A phenylalanine at the end of a helix, just ahead of a glycine turn, is the most distinctive residue of this largely helical site. The target is a Nitrosopumilus output domain-containing protein from Candidatus Marsarchaeota group 2, possibly a single domain of it, and the binder is a nanobody. All structures and changes in binding are computed, and none is confirmed by measurement.

Target sequence: MVLPLSEREAEIADCVDKVLTEVLGEFAKRAIMITMNEKGITPSDIVNQPDRFMDGLRSVFGSGAGVLEKAFIFEVCKRFRVDTRSVANLSFADLVKRMRNHSEG

Starting binder: QVKLQESGGGLVQPGESLTLSCAVSVRISDDFRLGWYRQAPGKQREMVASIFGGGVLFYLDSVKGRFTVSRDNTKNTVKLQMNSLKPEDTAIYYCNAFLIERGTFRKYWGQGTQVTVSS

Structure prediction before any mutation:
């Protein structure tokens, strides 16, 4: 059975939030999200505009954003029980698009 | 092994200034985050000021306008200029680095330097 779209989106956002908290800690995570919000990038962009979200992280972290991207992909695969080999060549944005396009069944 | 060594702490009067310095044992890069945390007795450690890999600066609201974080990549140092010090700034100040090593994040902490602002 596939989760409804709104639940899948919430789970993807939670995966990203979990990774950011584990890497940065809660205080630094909030500071980064405030900084990105000043650039017009909000938490809803994680699922609605994932390319813009990742561009925002790159502007803040530089090359470190790539390591975060890999961790996001891993966490989403873990949460949705997706074989990481099946998505090995996908960006985070591509993975989000794939996960949003799954039909309910 | 990355090592961080703080210096510049001490006892000062309210309104005075201190400069903290952190020597980093490896070449500083723009790969992630460098900065300063502090911990007062009985409180959680909190981020005071950071320089993120993209050059973005962050400051705790209570220190904005008074503290300035900077780095000198040629000298491998991170500095915290603390002006207009208040008793509530009293804490152990820690240098912190988040670096990318072998595709993972590694956190490094200094031993801390005490800053005491008399009340």
């Amino acid at each position: 059975m596939v989760l409804p779209l709104s639940e899948r989106e919430a789970e993807i956002a939670d995966c990203v939030d979990k990774v950011l908290t584990e890497v940065l800690g809660e205080f630094a995570k909030r500071a980064i999200m405030i900084t990105m919000n000043e650039k017009g990038i909000t938490p809803s962009d994680i699922v609605n505009q994932p390319d813009r979200f990742m561009d925002g992280l790159r502007s803040v972290f530089g090359s470190g954003a790539g390591v975060l991207e890999k961790a996001f992909i891993f966490e989403v695969c873990k949460r949705f029980r997706v074989d990481t080999r099946s998505v090995a060549n996908l960006s985070f944005a591509d993975l989000v698009k794939r996960m949003r396009n799954h039909s309910e069944g | 092994q990355v090592k961080l060594q703080e210096s510049g702490g001490g006892l000062v009067q309210p309104g005075e200034s201190l400069t903290l310095s952190c020597a980093v044992s490896v070449r500083i890069s723009d790969d992630f985050r460098l900065g300063w945390y502090r911990q007062a007795p009985g409180k959680q450690r909190e981020m005071v000021a950071s320089i993120f890999g993209g050059g973005v600066l962050f400051y705790l609201d209570s220190v904005k306008g008074r503290f300035t974080v900077s780095r000198d990549n040629t000298k491998n140092t991170v500095k915290l200029q603390m002006n207009s010090l208040k008793p509530e700034d009293t804490a152990i100040y820690y240098c912190n680095a988040f670096l990318i090593e072998r595709g993972t994040f590694r956190k490094y902490w200094g031993q801390g330097t005490q800053v005491t602002v008399s009340s």

Residues are numbered sequentially along each chain, not by an antibody scheme. Every edit is in the binder, and each mutant is built on and compared with the parent sequence, the best design up to that point. The starting binder cannot be placed on the target with confidence.

Now, when it comes to Asp31 to Tyr in CDR1, Gly53 to Ser in CDR2 and Phe98 to Asn in CDR3, predicted binding gets far better. A defined complex emerges, in which Ser53 lies against the target's Phe61 and hydrogen-bonds to its backbone, while Asn98 bonds to the backbone of target Val23 and Leu24. Tyr31 makes no lasting contact. Small polar side chains plausibly suit the exposed backbone at these helix ends, although no edit can be credited separately. All three enter the parent sequence.

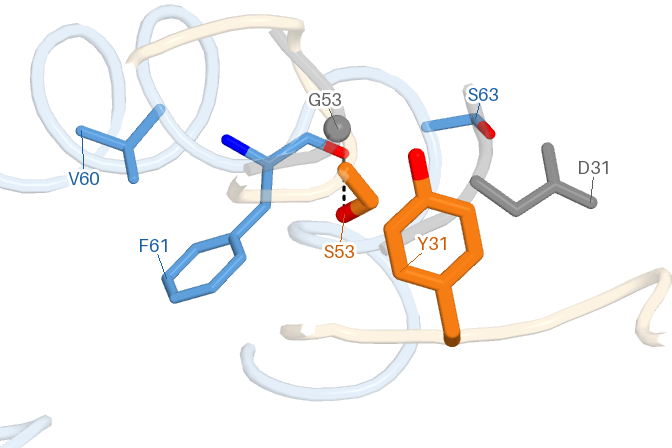
Gly53 to Ser and Asp31 to Tyr are shown with target Val60, Phe61 and Ser63, with old side chains gray, new ones orange and target residues blue. The close-ups each come from a single predicted structure, whose polar contacts are dashed; the discussion ignores those that don't recur across predictions.

Where Thr104 to Gly and Lys107 to Arg are made in CDR3, the binder's predicted affinity climbs. Position 104 has no consistent contact before or after. Lys107 hydrogen-bonds to the backbone of target Glu22, whereas Arg107 only grazes Val23, Leu24 and Gly25. These contacts do not account for the gain, but both edits are carried forward.

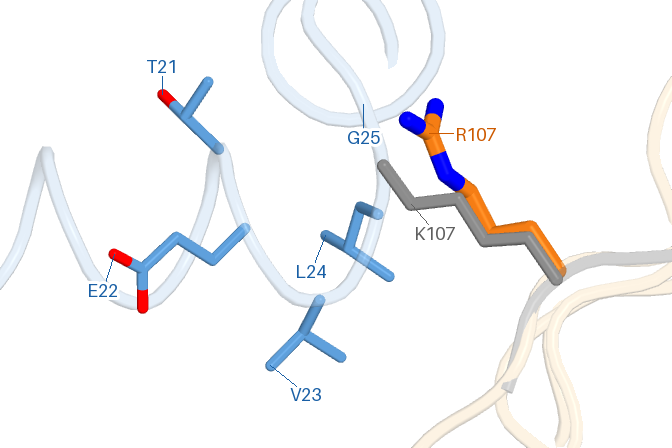
Lys107 to Arg is shown with target residues Thr21 to Gly25.

Ser53 to Met with Asn98 to Met is predicted to weaken binding greatly. The backbone hydrogen bonds of both positions disappear: Met53 rests instead on target Gly64 and Val67, and Met98 on Val23. The binder shifts, so that its Arg33 bonds to the target's Val23 backbone, its Phe52 reaches Leu24 and its Val56 reaches Phe61. Meanwhile its framework residues Tyr37 and Met47 leave target Phe27, and Met47 also leaves Ala28. The new hydrophobic contacts seem a poor substitute for the polar anchors, and the parent sequence stands.

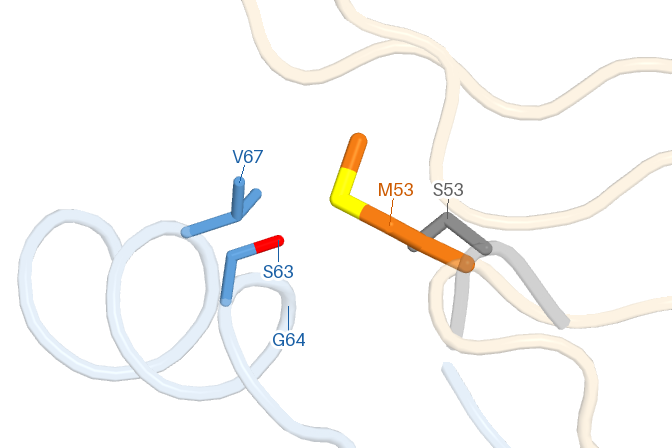
Ser53 to Met is shown with target Ser63, Gly64 and Val67, the old binder laid onto the new pose.

When it comes to Ser53 to Phe with Phe58 to Gly, both in CDR2, modelled binding gets far worse, and no reliable pose remains. Phenylalanine cannot reproduce the serine's hydrogen bond to target Phe61, and glycine removes the ring that covers target Ala31 and Ile34. Either loss could be responsible, and neither edit is kept.

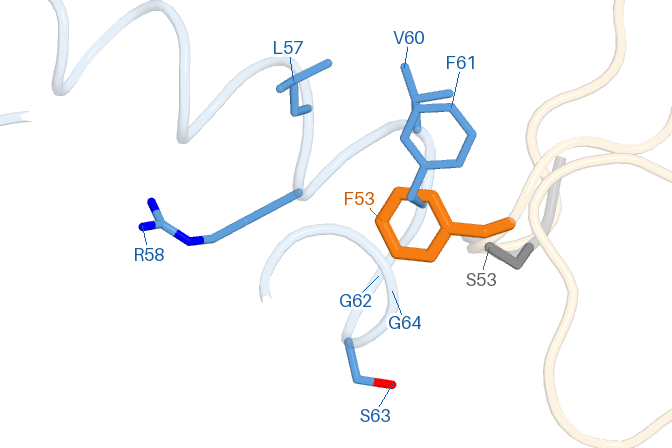
Ser53 to Phe is shown with target Val60, Phe61 and Gly62, the mutant laid onto the parent's pose.

Where Phe32 to Tyr in CDR1 joins Val56 to Leu in CDR2, predicted affinity falls steeply. The binder's Phe32 sits among target Val23, Leu24, Phe61, Gly64, Val67 and Leu68, while its Val56 merely brushes Thr35, Ser59 and Val60. The mutant has no dependable placement. A hydroxyl in so nonpolar a pocket is a plausible cause, though the leucine may contribute, and both are dropped.

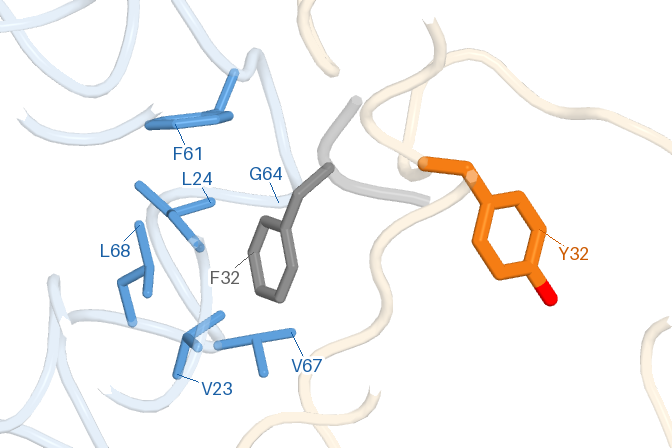
Phe32 to Tyr is shown with target Leu24, Phe61, Val67 and Leu68, the mutant laid onto the parent's pose.

A set of CDR2 edits, Ser53 to Arg, Gly54 to Ser and Val56 to Ser, greatly weakens predicted binding and leaves the pose uncertain. In the parent sequence, Gly54 forms a main-chain hydrogen bond with target Val60, next to the bond from Ser53 to target Phe61. Larger side chains may prevent this close approach, but their effects cannot be separated from that of Ser56. The set is discarded.

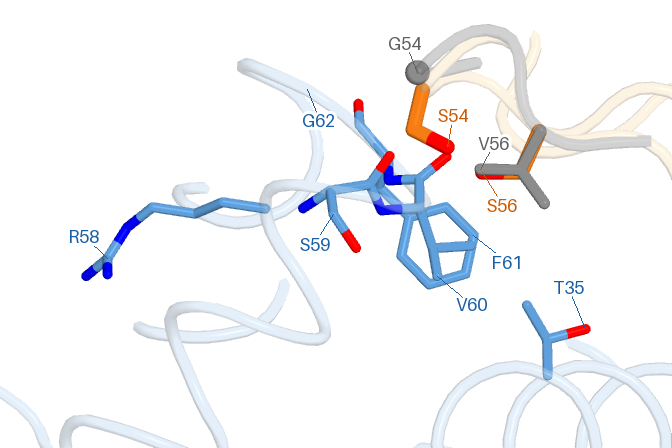
Gly54 to Ser and Val56 to Ser are shown with target Thr35, Ser59 and Val60, the mutant laid onto the parent's pose.

With Phe32 to Val, Ser53 to Trp and Gly54 to Phe, computed binding gets far worse, and no convincing complex forms. Valine may underfill the pocket beside target Leu24 and Leu68, while the aromatic rings arrive where small residues bond to the target's Val60 and Phe61 backbone. The mutant does not distinguish these explanations and is set aside.

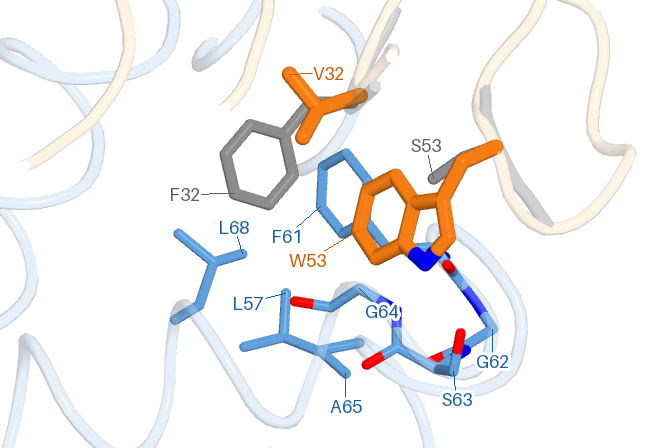
Phe32 to Val and Ser53 to Trp are shown with target Phe61, Gly64 and Leu68, the mutant laid onto the parent's pose.

Where Gly54 to Val is made alone, expected affinity drops sharply. The parent's main-chain bond to target Val60 gives way to an unresolved pose. Valine retains the backbone groups needed for that bond, so the likely difficulty is its branched side chain, which could crowd the target or disfavor a loop shape open to glycine. Gly54 stays.

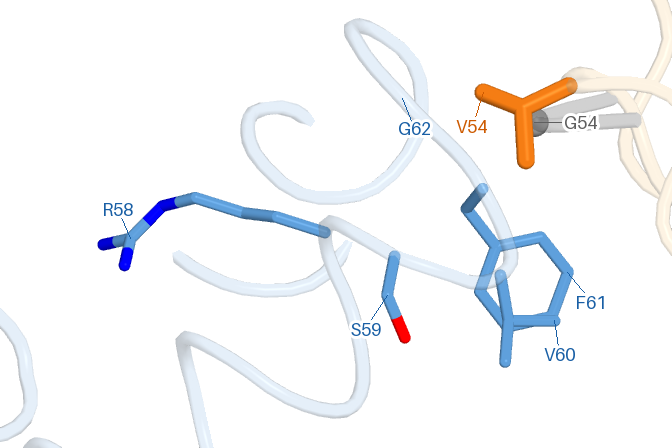
Gly54 to Val is shown with target residues Arg58 to Gly62.

Pairing Gly54 to Val with Phe58 to Tyr is predicted to weaken binding greatly, again without a trustworthy pose. Because Val54 has this effect alone, the mutant says little about whether a tyrosine could replace the binder's Phe58 against target Ala31 and Ile34. Neither edit is retained.

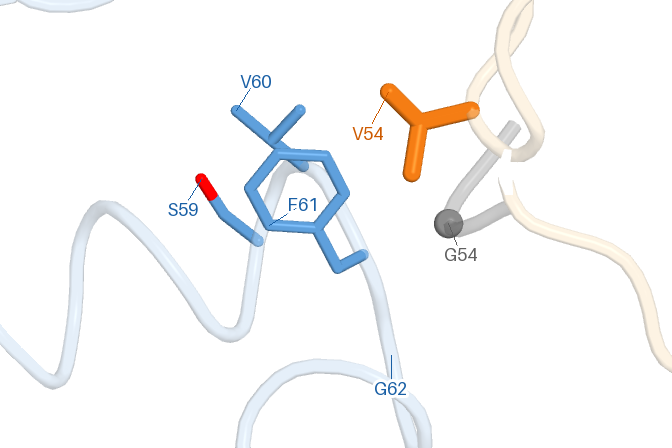
Gly54 to Val is shown with target Ser59, Val60, Phe61 and Gly62.

Now, when it comes to Phe52 to Tyr in CDR2, predicted binding gets far worse. The original ring nestles against target Ile32, Val60 and Phe61, but the mutant finds no secure position. The only addition is a hydroxyl, which probably lacks either room or a hydrogen-bonding partner among these hydrophobic side chains. Phe52 remains.

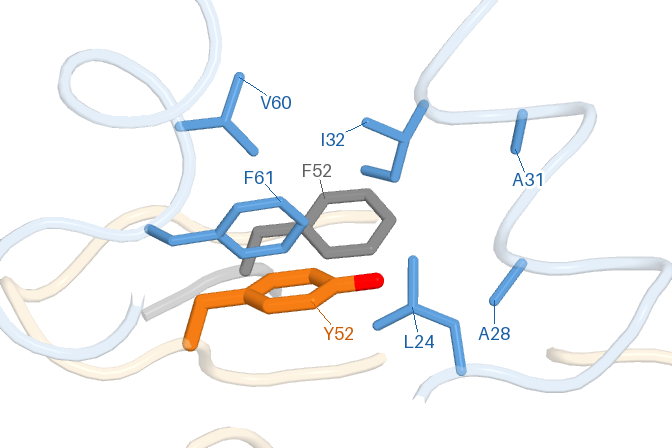
Phe52 to Tyr is shown with target Ile32, Val60 and Phe61.

Where Phe32 to Tyr and Gly54 to Arg are combined, modelled affinity falls a long way and the pose becomes indeterminate. One edit brings a polar group to the pocket around target Leu24 and Leu68, and the other adds bulk at the backbone contact with target Val60. Both concerns echo earlier mutants, but neither is isolated here. The parent sequence is unchanged.

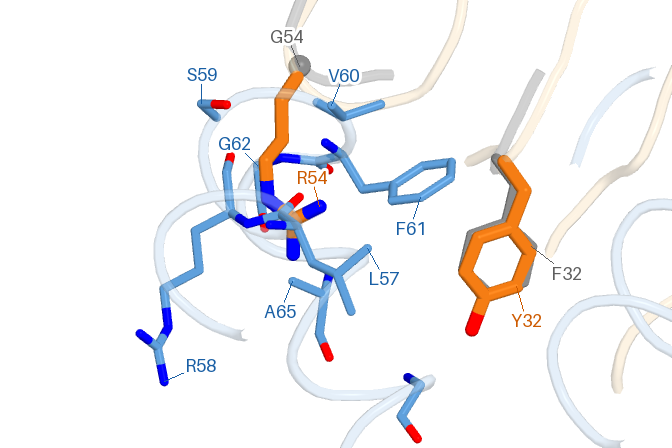
Phe32 to Tyr and Gly54 to Arg are shown with target Val60, Phe61 and Leu68, the mutant laid onto the parent's pose.

The CDR1 edit Phe32 to Asp greatly weakens computed binding, and the binder no longer docks reliably. A short, charged side chain replaces the ring that spans the target's pocket from Val23 and Leu24 to Val67 and Leu68. Lost packing and the cost of burying a carboxylate are the likely reasons. The edit is rejected.

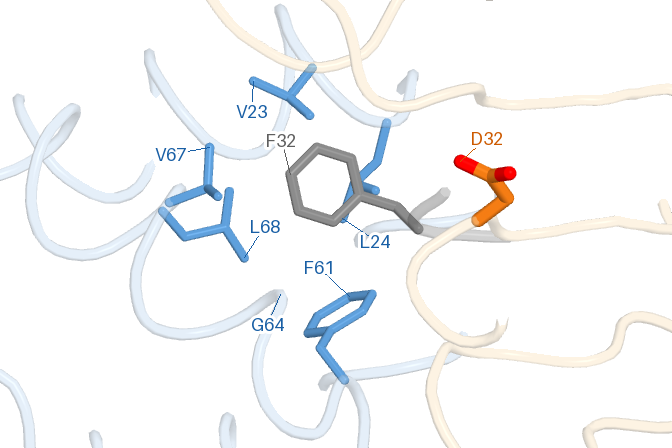
Phe32 to Asp is shown with target Leu24, Phe61, Val67 and Leu68, the mutant laid onto the parent's pose.

As for Arg107 to Leu, predicted binding gets far worse. The arginine only skims target Val23, Leu24 and Gly25, and the leucine makes no persistent contact. So small a change in contacts hardly explains so large an effect, although the length or charge shared by lysine and arginine may matter. Arg107 is kept.

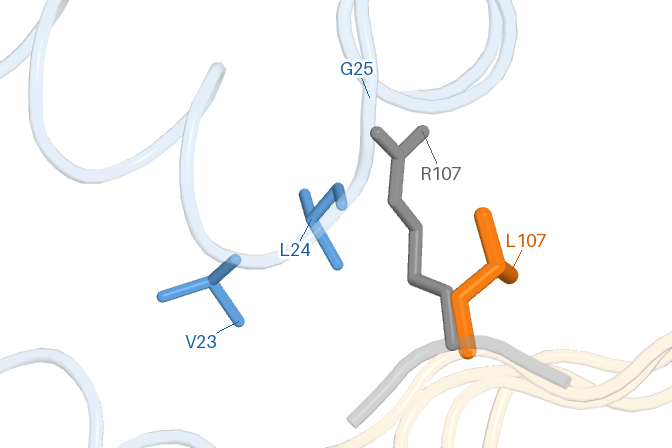
Arg107 to Leu is shown with target Val23, Leu24 and Gly25.

Where Val56 to Thr and Phe58 to Met are made, expected affinity declines steeply, with no credible pose. Threonine adds polarity at a marginal contact with target Thr35, Ser59 and Val60, and flexible methionine may cover target Ala31 and Ile34 less well than a flat ring. Their shares are unknown, and neither goes forward.

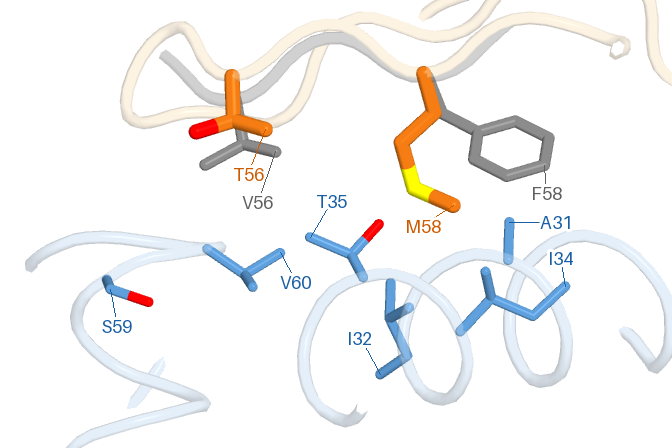
Phe58 to Met and Val56 to Thr are shown with target Ala31, Ile34, Thr35 and Val60, the mutant laid onto the parent's pose.

The CDR1 edit Phe32 to Leu strengthens predicted binding. Leucine keeps the contacts with target Leu24, Phe61, Gly64 and Leu68 and gives up those with Val23 and Val67. Elsewhere, the binder's Glu46 now meets target Phe27, its Asn98 lies against Leu24, and its Phe105 reaches Leu68. A somewhat smaller but still hydrophobic side chain may let the surrounding interface settle closer. Leu32 joins the parent sequence.

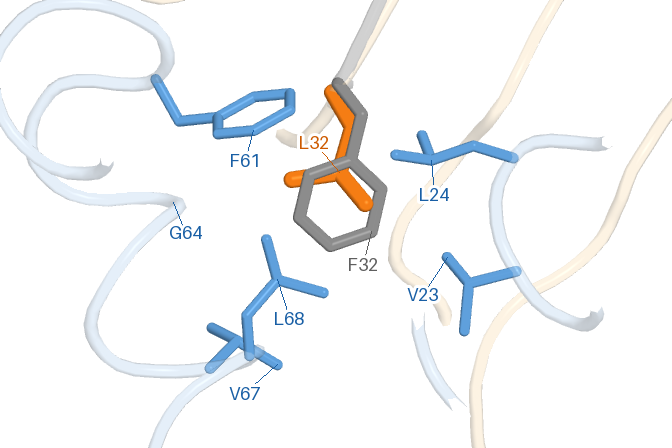
Phe32 to Leu is shown with target Leu24, Phe61, Gly64 and Leu68.

When it comes to Phe52 to Met with Val56 to Ala, modelled binding gets far worse and the complex is no longer well defined. The edits remove the ring lying on target Ile32, Val60 and Phe61 and trim a light contact nearby. Hydrophobicity alone may be insufficient at position 52, but the alanine prevents a firm conclusion. Both are discarded.

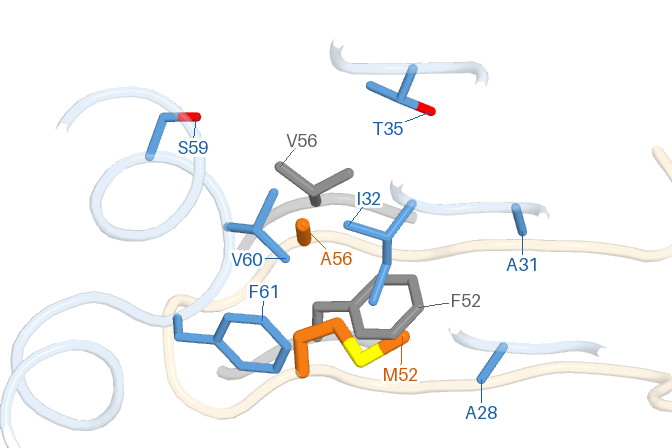
Phe52 to Met and Val56 to Ala are shown with target Ile32, Thr35, Val60 and Phe61.

Where Ile100 to Val is made in CDR3, predicted affinity is essentially preserved. Both side chains rest on target Val67, suggesting that isoleucine's extra carbon contributes little. With no clear gain, the parent sequence keeps Ile100.

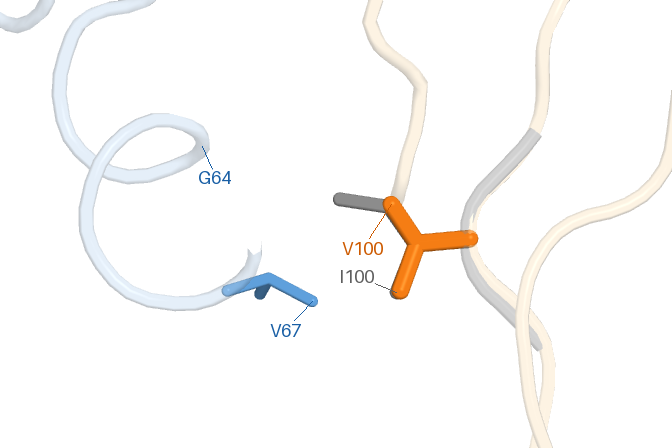
Ile100 to Val is shown with target Gly64 and Val67.

In CDR2, Phe52 to Leu, Ser53 to Gln and Gly55 to Asp together weaken computed binding greatly, leaving no assured pose. Leucine offers less surface to target Ile32, Val60 and Phe61, glutamine may be too long for the serine's backbone bond, and aspartate puts charge where glycine just grazes target Val60. Any of these could matter, and none is adopted.

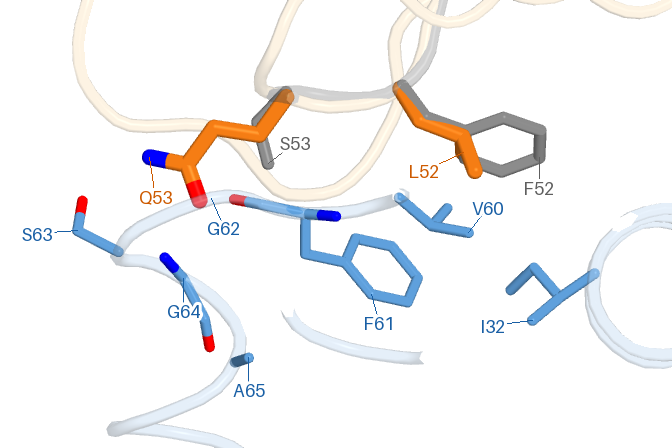
Phe52 to Leu and Ser53 to Gln are shown with target Ile32, Val60 and Phe61, the mutant laid onto the parent's pose.

The best design overall carries Asp31 to Tyr, Phe32 to Leu, Gly53 to Ser, Phe98 to Asn, Thr104 to Gly and Lys107 to Arg. It is predicted to bind far better than the starting binder, through a confidently modelled interface.

Final binder: QVKLQESGGGLVQPGESLTLSCAVSVRISDYLRLGWYRQAPGKQREMVASIFSGGVLFYLDSVKGRFTVSRDNTKNTVKLQMNSLKPEDTAIYYCNANLIERGGFRRYWGQGTQVTVSS

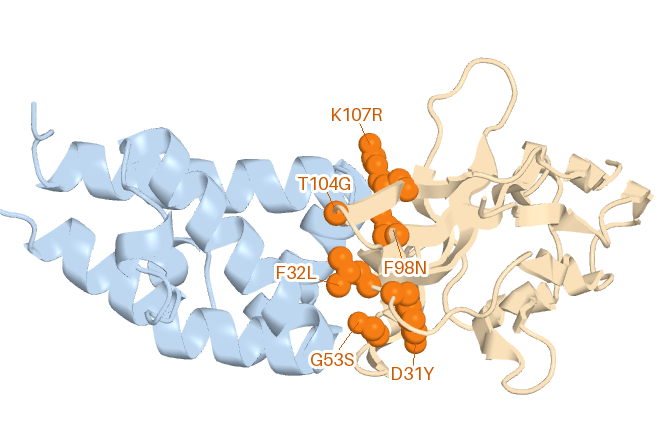
The final complex is shown with the target pale blue, the binder pale orange and side chains that differ from the start as orange spheres.

For this target, the predictions favor closely fitted hydrophobic side chains flanked by hydrogen bonds to exposed backbone. The pocket at target Leu24, Phe61, Gly64 and Leu68 prefers leucine to phenylalanine at binder position 32. The binder's Phe52 covers target Ile32, Val60 and Phe61, its Phe58 covers Ala31 and Ile34, and its Phe105 covers Val23, Val67, Leu68 and Ala71. Binder position 100 accepts isoleucine or valine against target Val67, and framework Tyr37, Glu46 and Met47 gather around target Phe27.

The favored polar anchors are small: the binder's Ser53 bonds to the backbone of target Phe61, its Gly54 to that of Val60, and its Asn98 to that of Val23 and Leu24. Arginine suits binder position 107, which lies on target Val23 and Leu24 in the final complex. The clearest things to avoid, each predicted to be costly on its own, are aspartate at binder position 32, tyrosine at 52, valine at 54 and leucine at 107. Enlarging Ser53 or replacing Val56 or Phe58 also appears unfavorable, although that evidence comes only from combined edits.